Substitutions in a minibinder against a bacterial antirestriction protein

The target was a bacterial antirestriction protein.

Target sequence: MNKSIGDESEQITCREATYESVRNTGCPYFPYFGESKYQFTEAASSLLRELCDEYRVGSWSCMELSNGAWYVYPLDCETMCLKDGDGGLHLMSADGAGLAVTAYLVNQLSWMYHEDGQAEESMAASDHFHNLREFYFEHPDAAAIFNVVD

Starting binder sequence: MEKERRRVEALERIKDELDEESRELAEELIESFKEIEKKGIEASPDDIDEFWRKLTMILYENGMTFSQFLR

Predicted structure:
């Protein structure tokens, strides 16, 4: 991910997480998805199977964003076709699919925490979701991601 | 709420440069943020999401990125 020379404002950058970073970094949602970002991928994989008829199983990696968010994404895939809530199909990259499923899950968590009366956890999940939204707004797959996450 | 407040401040700086419909939406968003701010940590996910949806719409309609918006 490259930054423009002379553009020092709020641009969100990303970097591939290392295996050790993924394994050792805690998951703030561990009561629901396990203790690490790596373990979060089981929920992401399950959701991706529901949204993408062609997906079955595969390896995953993690991307870390400069604004504190992260997402997991499938490896060994190039493009994927994901269903929205009405069953409409949206073509996106595997990176975009990862953003979509991660964003969907953390948004659901914000609601689950809210309904459980866990206001601090709900707000943290909402912040994570909107940090992801801010990033994928400028993503090449933005329109597809928005349609699936909404 | 610091992230949302920062966006409101940015929006206040540029709202007169937006088209008329976007300026009106921006003013509505700024006012609605005051109600969200009163709720603080008790604000619902829907309240927060509606704020971000309106902001996203304003940026799209005016051909702006978040980087440009926050400059």
């Amino acid at each position: 991910m490259n930054k423009s020379i002379g553009d020092e404002s709020e641009q969100i950058t990303c970097r591939e997480a290392t295996y050790e970073s993924v394994r050792n970094t805690g998951c703030p949602y561990f009561p629901y998805f396990g203790e690490s970002k790596y373990q979060f991928t089981e929920a992401a994989s399950s959701l991706l199977r529901e949204l993408c008829d062609e997906y079955r199983v595969g390896s995953w990696s993690c991307m870390e964003l400069s604004n504190g968010a992260w997402y997991v994404y499938p490896l060994d895939c190039e493009t994927m076709c994901l269903k929205d809530g009405d069953g409409g199909l949206h073509l996106m990259s595997a990176d975009g699919a990862g953003l979509a499923v991660t964003a969907y899950l953390v948004n659901q968590l914000s609601w689950m925490y809210h309904e459980d009366g866990q206001a601090e956890e709900s707000m943290a999940a909402s912040d994570h979701f909107h940090n992801l939204r801010e990033f994928y707004f400028e993503h090449p797959d933005a329109a597809a991601i928005f349609n699936v996450v909404d | 709420m610091e992230k949302e407040r920062r966006r409101v401040e940015a929006l206040e700086r540029i709202k007169d440069e937006l088209d008329e419909e976007s300026r009106e939406l921006a003013e509505e968003l700024i006012e609605s943020f005051k109600e969200i701010e009163k709720k603080g940590i008790e604000a619902s996910p829907d309240d927060i999401d509606e704020f971000w949806r309106k902001l996203t719409m304003i940026l799209y309609e005016n051909g702006m990125t978040f980087s440009q918006f926050l400059r």

All structures and binding changes described here came from computational modelling of the interface, and none was measured.

Round 1 introduced R7Y/R53D, and predicted binding became much stronger. In the binder's third helix, Arg53 had formed a salt bridge with target Asp150 but also sat near the like-charged target Arg133. Asp53 formed a salt bridge with Arg133 instead, plausibly turning repulsion into attraction. In the first helix, Tyr7 replaced a salt bridge to target Glu134 with a hydrogen bond and packing against it. The gain could not be divided between the substitutions, and both were carried forward in the current lead.

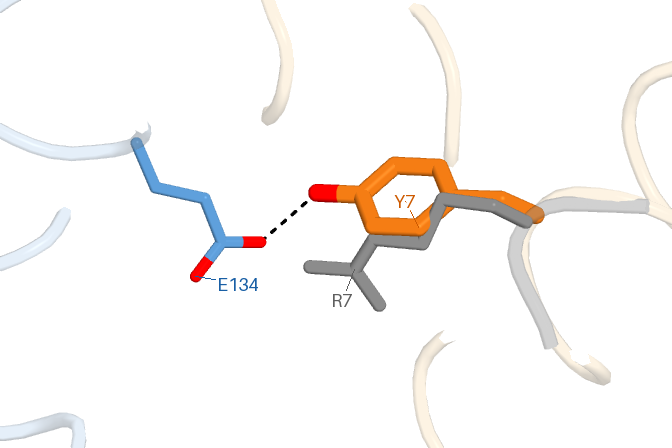
R7Y beside target Glu134, with the old side chain in gray, the new one in orange and target residues in blue. Here and below, any dashes link polar atoms that lie close in one sampled model; the text follows the consensus of the predictions, so the two can differ.

In round 2, W52Y/Y60K came out behind in the prediction. In the third helix, Trp52 had packed against target His130 and Glu134 and shared a backbone hydrogen bond with Arg133, whereas the smaller Tyr52 kept only the His130 contact. Lys60 still lay against target Phe137, though without an aromatic ring. Binder Thr56 also lost contacts with target Arg133 and Phe146. The current lead was retained.

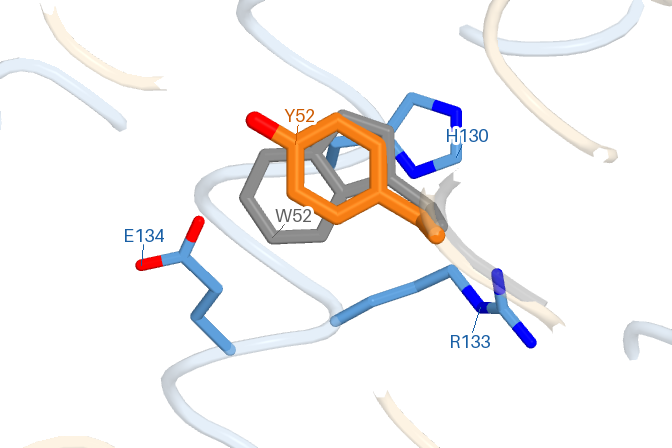
W52Y with target His130, Arg133 and Glu134.

Round 3 tested P45S/I48S, which underperformed by a wide margin in silico and was dropped. Early in the third helix, Pro45 had rested against target Ser110, Trp111 and His114, while Ile48 met Met123 and His130. Ser45 hydrogen-bonded to target Ser122 instead, and Ser48 retained only Met123. New hydrogen bonds, here and elsewhere, apparently could not make up for the lost nonpolar packing.

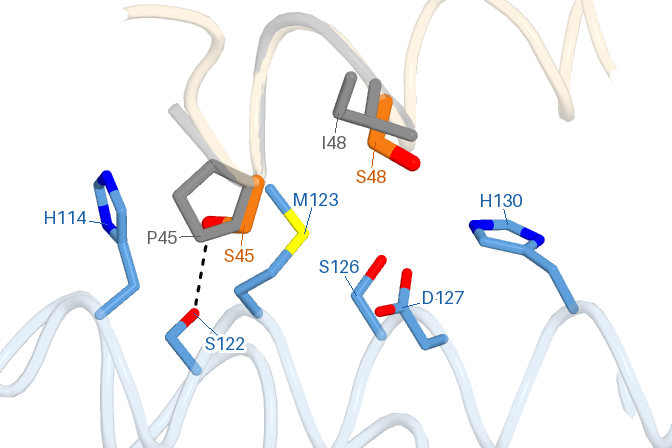
P45S/I48S near target His114, Ser122, Met123 and His130, with the old binder laid onto the new pose.

With R6Y/F66L in round 4, the modelled interaction became much weaker. Arg6, in the first helix, had formed a salt bridge with target Glu10, and Phe66, in the fourth, had packed against target Glu134 and Phe137. Losing either the charge or the ring could have mattered, but the variant could not be placed reliably on the target, so its contacts were unknown. It was discarded.

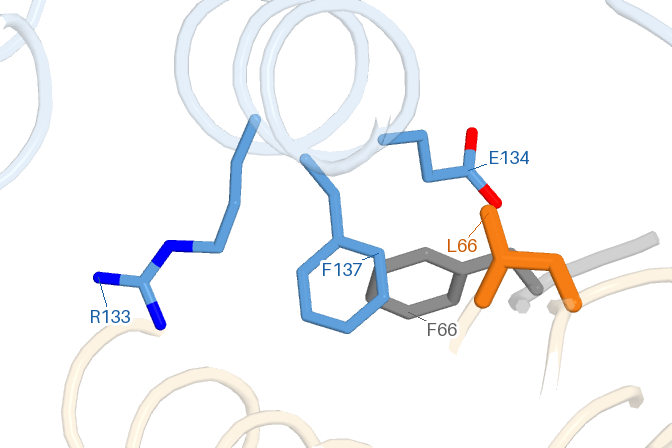
F66L near target Arg133, Glu134 and Phe137, with the variant laid onto the earlier design's pose.

Round 5 made A43G/S44N in the loop before the third helix, and the variant fell far behind in the prediction. Ala43 had only grazed target His114 and Met123, and Gly43 grazed His114 alone. Ser44 had packed against His114, whereas Asn44 merely brushed it and Trp111. Binder Pro45 also lost contact with target Ser110. A more flexible, less closely seated loop was a possible cause, and neither substitution was kept.

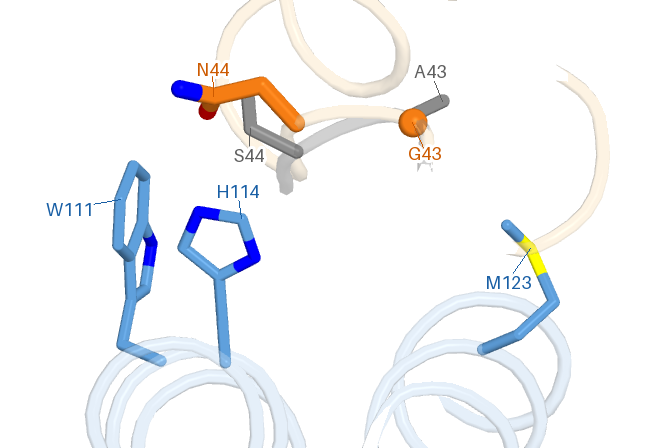
A43G/S44N with target Trp111, His114 and Met123.

In round 6, K3R/D49N outperformed the current lead in silico. In the first helix, Lys3 had hydrogen-bonded to target Asn131 and met Glu134 through packing and a salt bridge. Arg3 preserved these contacts and added a salt bridge to target Asp127, as its broad guanidinium group could readily do. In the third helix, Asn49 kept the hydrogen bond from Asp49 to target His130 and added another to Asn107, consistent with an amide that both donates and accepts. Either substitution may have supplied the gain, and the pair joined the current lead.

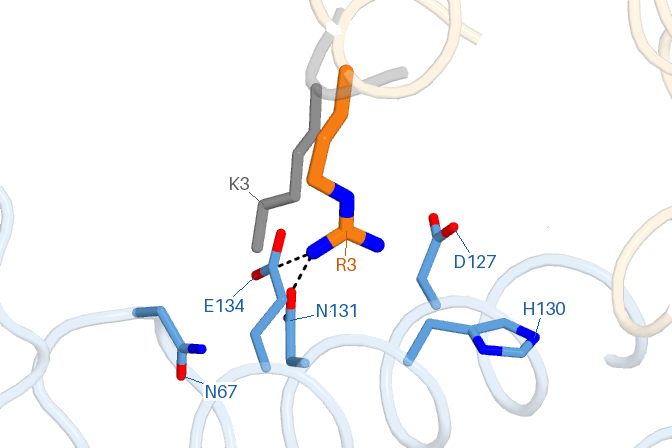
K3R with target Asp127, His130, Asn131 and Glu134.

Predicted binding was much weaker after R3L/T56M in round 7. Leu3 still lay against target Glu134 but could form none of the arginine's salt bridges or hydrogen bonds. In the third helix, Met56 kept the packing on target Phe137 and Phe146, but traded the threonine's hydrogen bond to Arg133 for simple contact. Binder Trp52 also lost its hold on Arg133. Nonpolar bulk seemed a poor replacement for these polar contacts, and the variant was set aside.

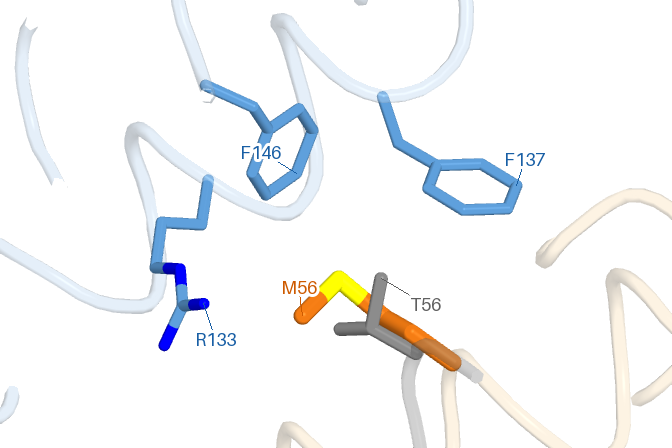
T56M with target Arg133, Phe137 and Phe146.

Round 8 combined W52Y/Y60F, which underperformed in silico and was not adopted. This time Tyr52 retained the contacts with target His130 and Arg133, including the backbone hydrogen bond, but again lost Glu134. Phe60 packed against target Phe137 as tyrosine had, while binder Ile48 lost target Met123. Together with round 2, this suggested that the larger tryptophan ring spanned the site better, although W52Y was never tested alone.

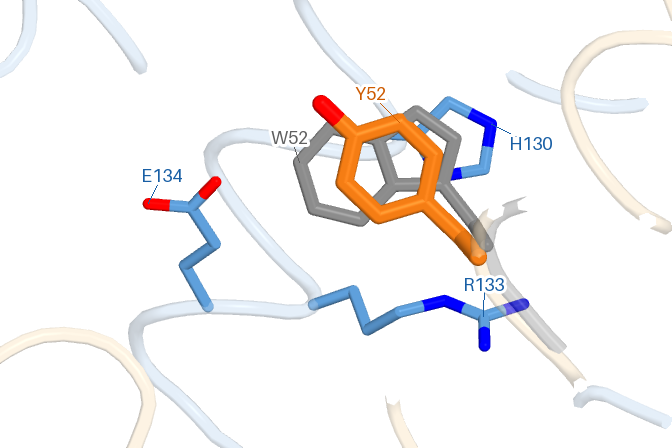
W52Y with target His130, Arg133 and Glu134.

Round 9 introduced E61N/Q68E, and predicted binding was essentially unchanged. Position 61, in the third helix, made no consistent contact with the target as either residue. Gln68, in the fourth helix, had only skimmed target Glu8, and Glu68 lost that contact. Binder Arg6 gained a salt bridge to target Glu10 without evident benefit. Both substituted positions appeared peripheral, and the current lead stayed in place.

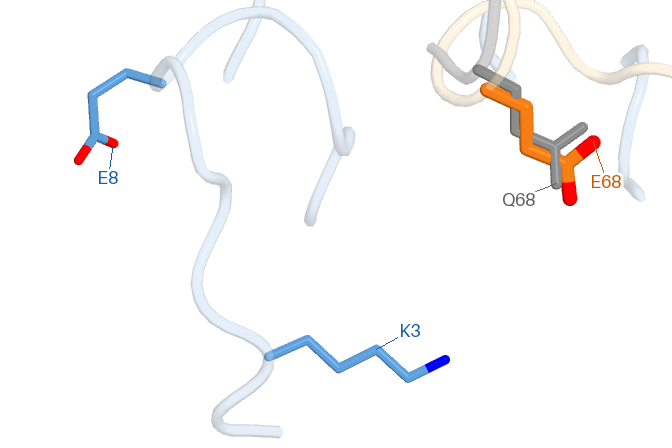
Q68E near target Lys3 and Glu8.

A43K/M64R, in round 10, made the modelled interaction much weaker and was dropped. Lys43 packed against target Met123, which alanine had only grazed, but neighboring binder Ile41 lost target Ala119. In the loop after the third helix, Arg64 skimmed target Phe137 much as methionine had. Binder Asp53 also came near the like-charged target Asp150. Neither added charge found an acidic partner, though the contacts only partly explained so large a loss.

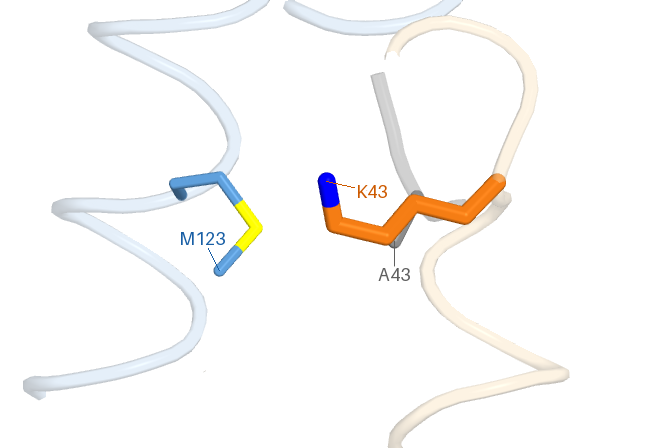
A43K beside target Met123.

In round 11, R3W/Q68M came out far behind in the prediction and was not kept. No dependable binding arrangement emerged, so the new contacts could not be read. Tryptophan lacked the charge with which Arg3 had engaged target Asp127 and Glu134. Because position 68 had little contact and had tolerated a change in round 9, R3W was the likelier cause.

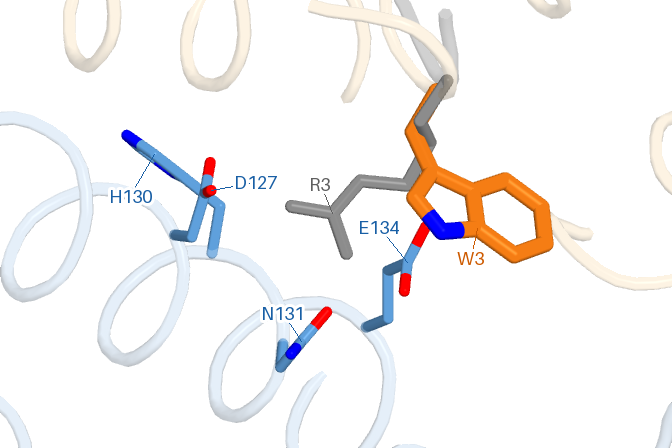
R3W near target Asp127, Asn131 and Glu134, with the variant laid onto the earlier design's pose.

Round 12 tested S44M/S67A, and predicted binding was weaker. Met44 kept the loop's contact with target His114 and added Trp111. In the fourth helix, Ala67 kept the serine's contact with target Glu10 and added Gln11. Binder Asp53 again approached target Asp150, a possible source of repulsion, but the otherwise expanded contacts did not explain the decline. The current lead was retained.

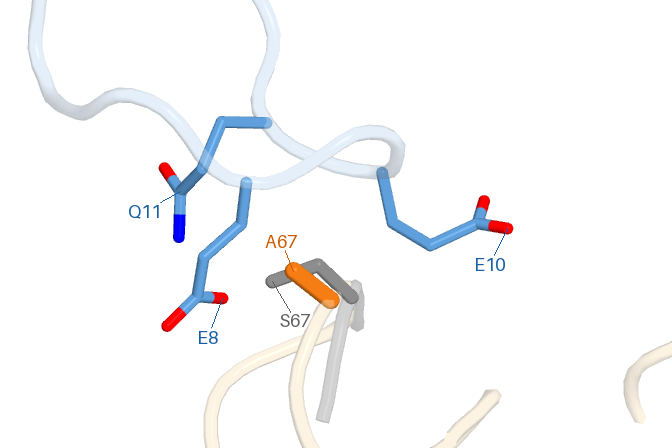
S67A with target Glu8, Glu10 and Gln11.

Following D53Y/T56Y in round 13, the modelled interaction weakened sharply. Tyr53 made no consistent target contact, forfeiting the salt bridge to target Arg133. Tyr56 still packed against target Phe137 and Phe146 but lost the hydrogen bond to Arg133. Binder Trp52 also lost Arg133, and binder Tyr60 lost Phe137, suggesting that the bulky rings disturbed the seating of the third helix. The variant was discarded.

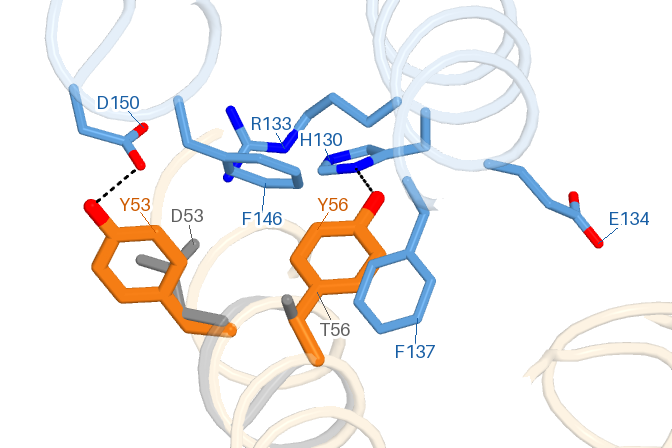
D53Y/T56Y with target Arg133, Phe137, Phe146 and Asp150.

Round 14 made D53E/L59V in the third helix, and the pair came out behind in the prediction. Glu53 kept the negative charge but made only glancing contact with target Arg133, and the backbone hydrogen bond between binder Trp52 and Arg133 disappeared. Val59 packed against target Phe137, which leucine had only brushed. The longer acid probably positioned its carboxylate less well, although valine's lower helix propensity may also have contributed. Neither substitution was carried forward.

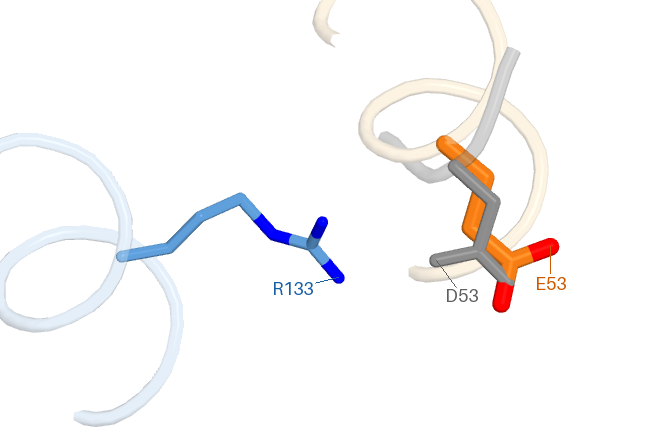
D53E beside target Arg133.

In round 15, S44N/T65I underperformed markedly in silico and was dropped. As in round 5, Asn44 only brushed target Trp111 and His114, where serine had packed against His114. Ile65, in the loop before the fourth helix, lay against target Glu138 as threonine had, but offered no hydroxyl beside that acid. The repeated loss cast suspicion on S44N, though these modest contact changes did not account for its size.

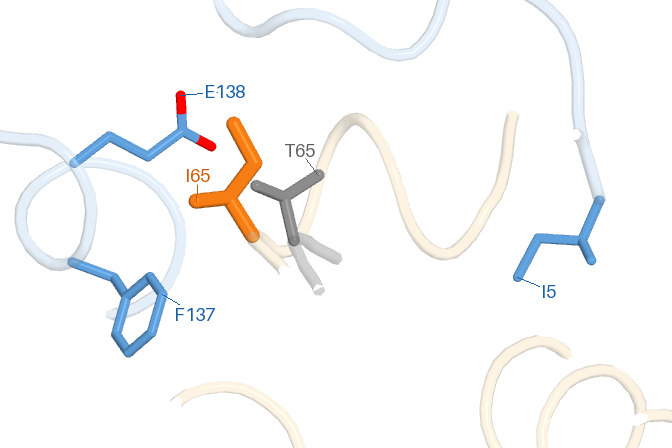
T65I with target Ile5, Phe137 and Glu138.

With R3N/I41R in round 16, predicted binding was much weaker. The short, neutral Asn3 hardly reached target Asn131 and Glu134 and formed no salt bridges. In the loop before the third helix, Ile41 had packed against target Ala119, Glu120 and Met123, whereas Arg41 retained only Ala119. Binder Tyr60 also lost target Phe137. Both the lost charge pairing and the reduced packing plausibly contributed, and the current lead was retained.

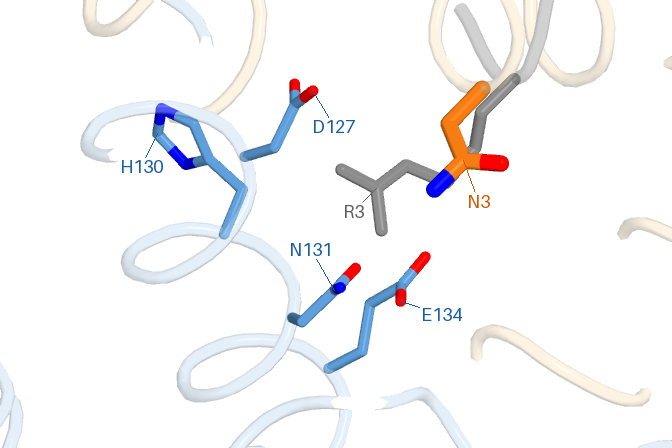
R3N with target Asp127, His130, Asn131 and Glu134.

The best design overall was that of round 6, carrying K3R/R7Y/D49N/R53D. It came out far ahead of the starting binder in the prediction, and its interface was modelled with confidence.

Final binder sequence: MERERRYVEALERIKDELDEESRELAEELIESFKEIEKKGIEASPDDINEFWDKLTMILYENGMTFSQFLR

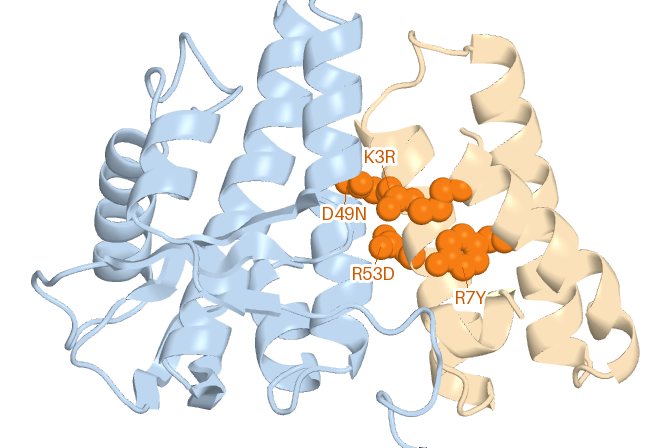
The final complex, with the target in pale blue, the binder in pale orange and the side chains that differ from the start as orange spheres.

With the caveat that substitutions were always tested in pairs, the predictions favored a binder that matched the charges along one target helix. This meant a long, positive side chain at binder position 3, preferably arginine, facing target Asp127 and Glu134, and a short acid at position 53 facing Arg133. Binder Tyr7, Asn49 and the small Thr56 supplied hydrogen bonds to target Glu134, to Asn107 and His130, and to Arg133, respectively.

Around these polar contacts, the predictions favored tryptophan at binder position 52 across target His130, Arg133 and Glu134, and the rings of binder Tyr60 and Phe66 against target Phe137. They also favored nonpolar packing from binder Ile41, Pro45 and Ile48 on the target surface around Trp111, His114, Ala119 and Met123, with Ala43 and Ser44 left as they were. Binder positions 61 and 68 appeared to matter little. The changes to avoid, on this computed evidence, were removing the charge at position 3, lengthening or reversing the acid at 53, enlarging 56, shrinking 52, and replacing the nonpolar packing residues with polar ones.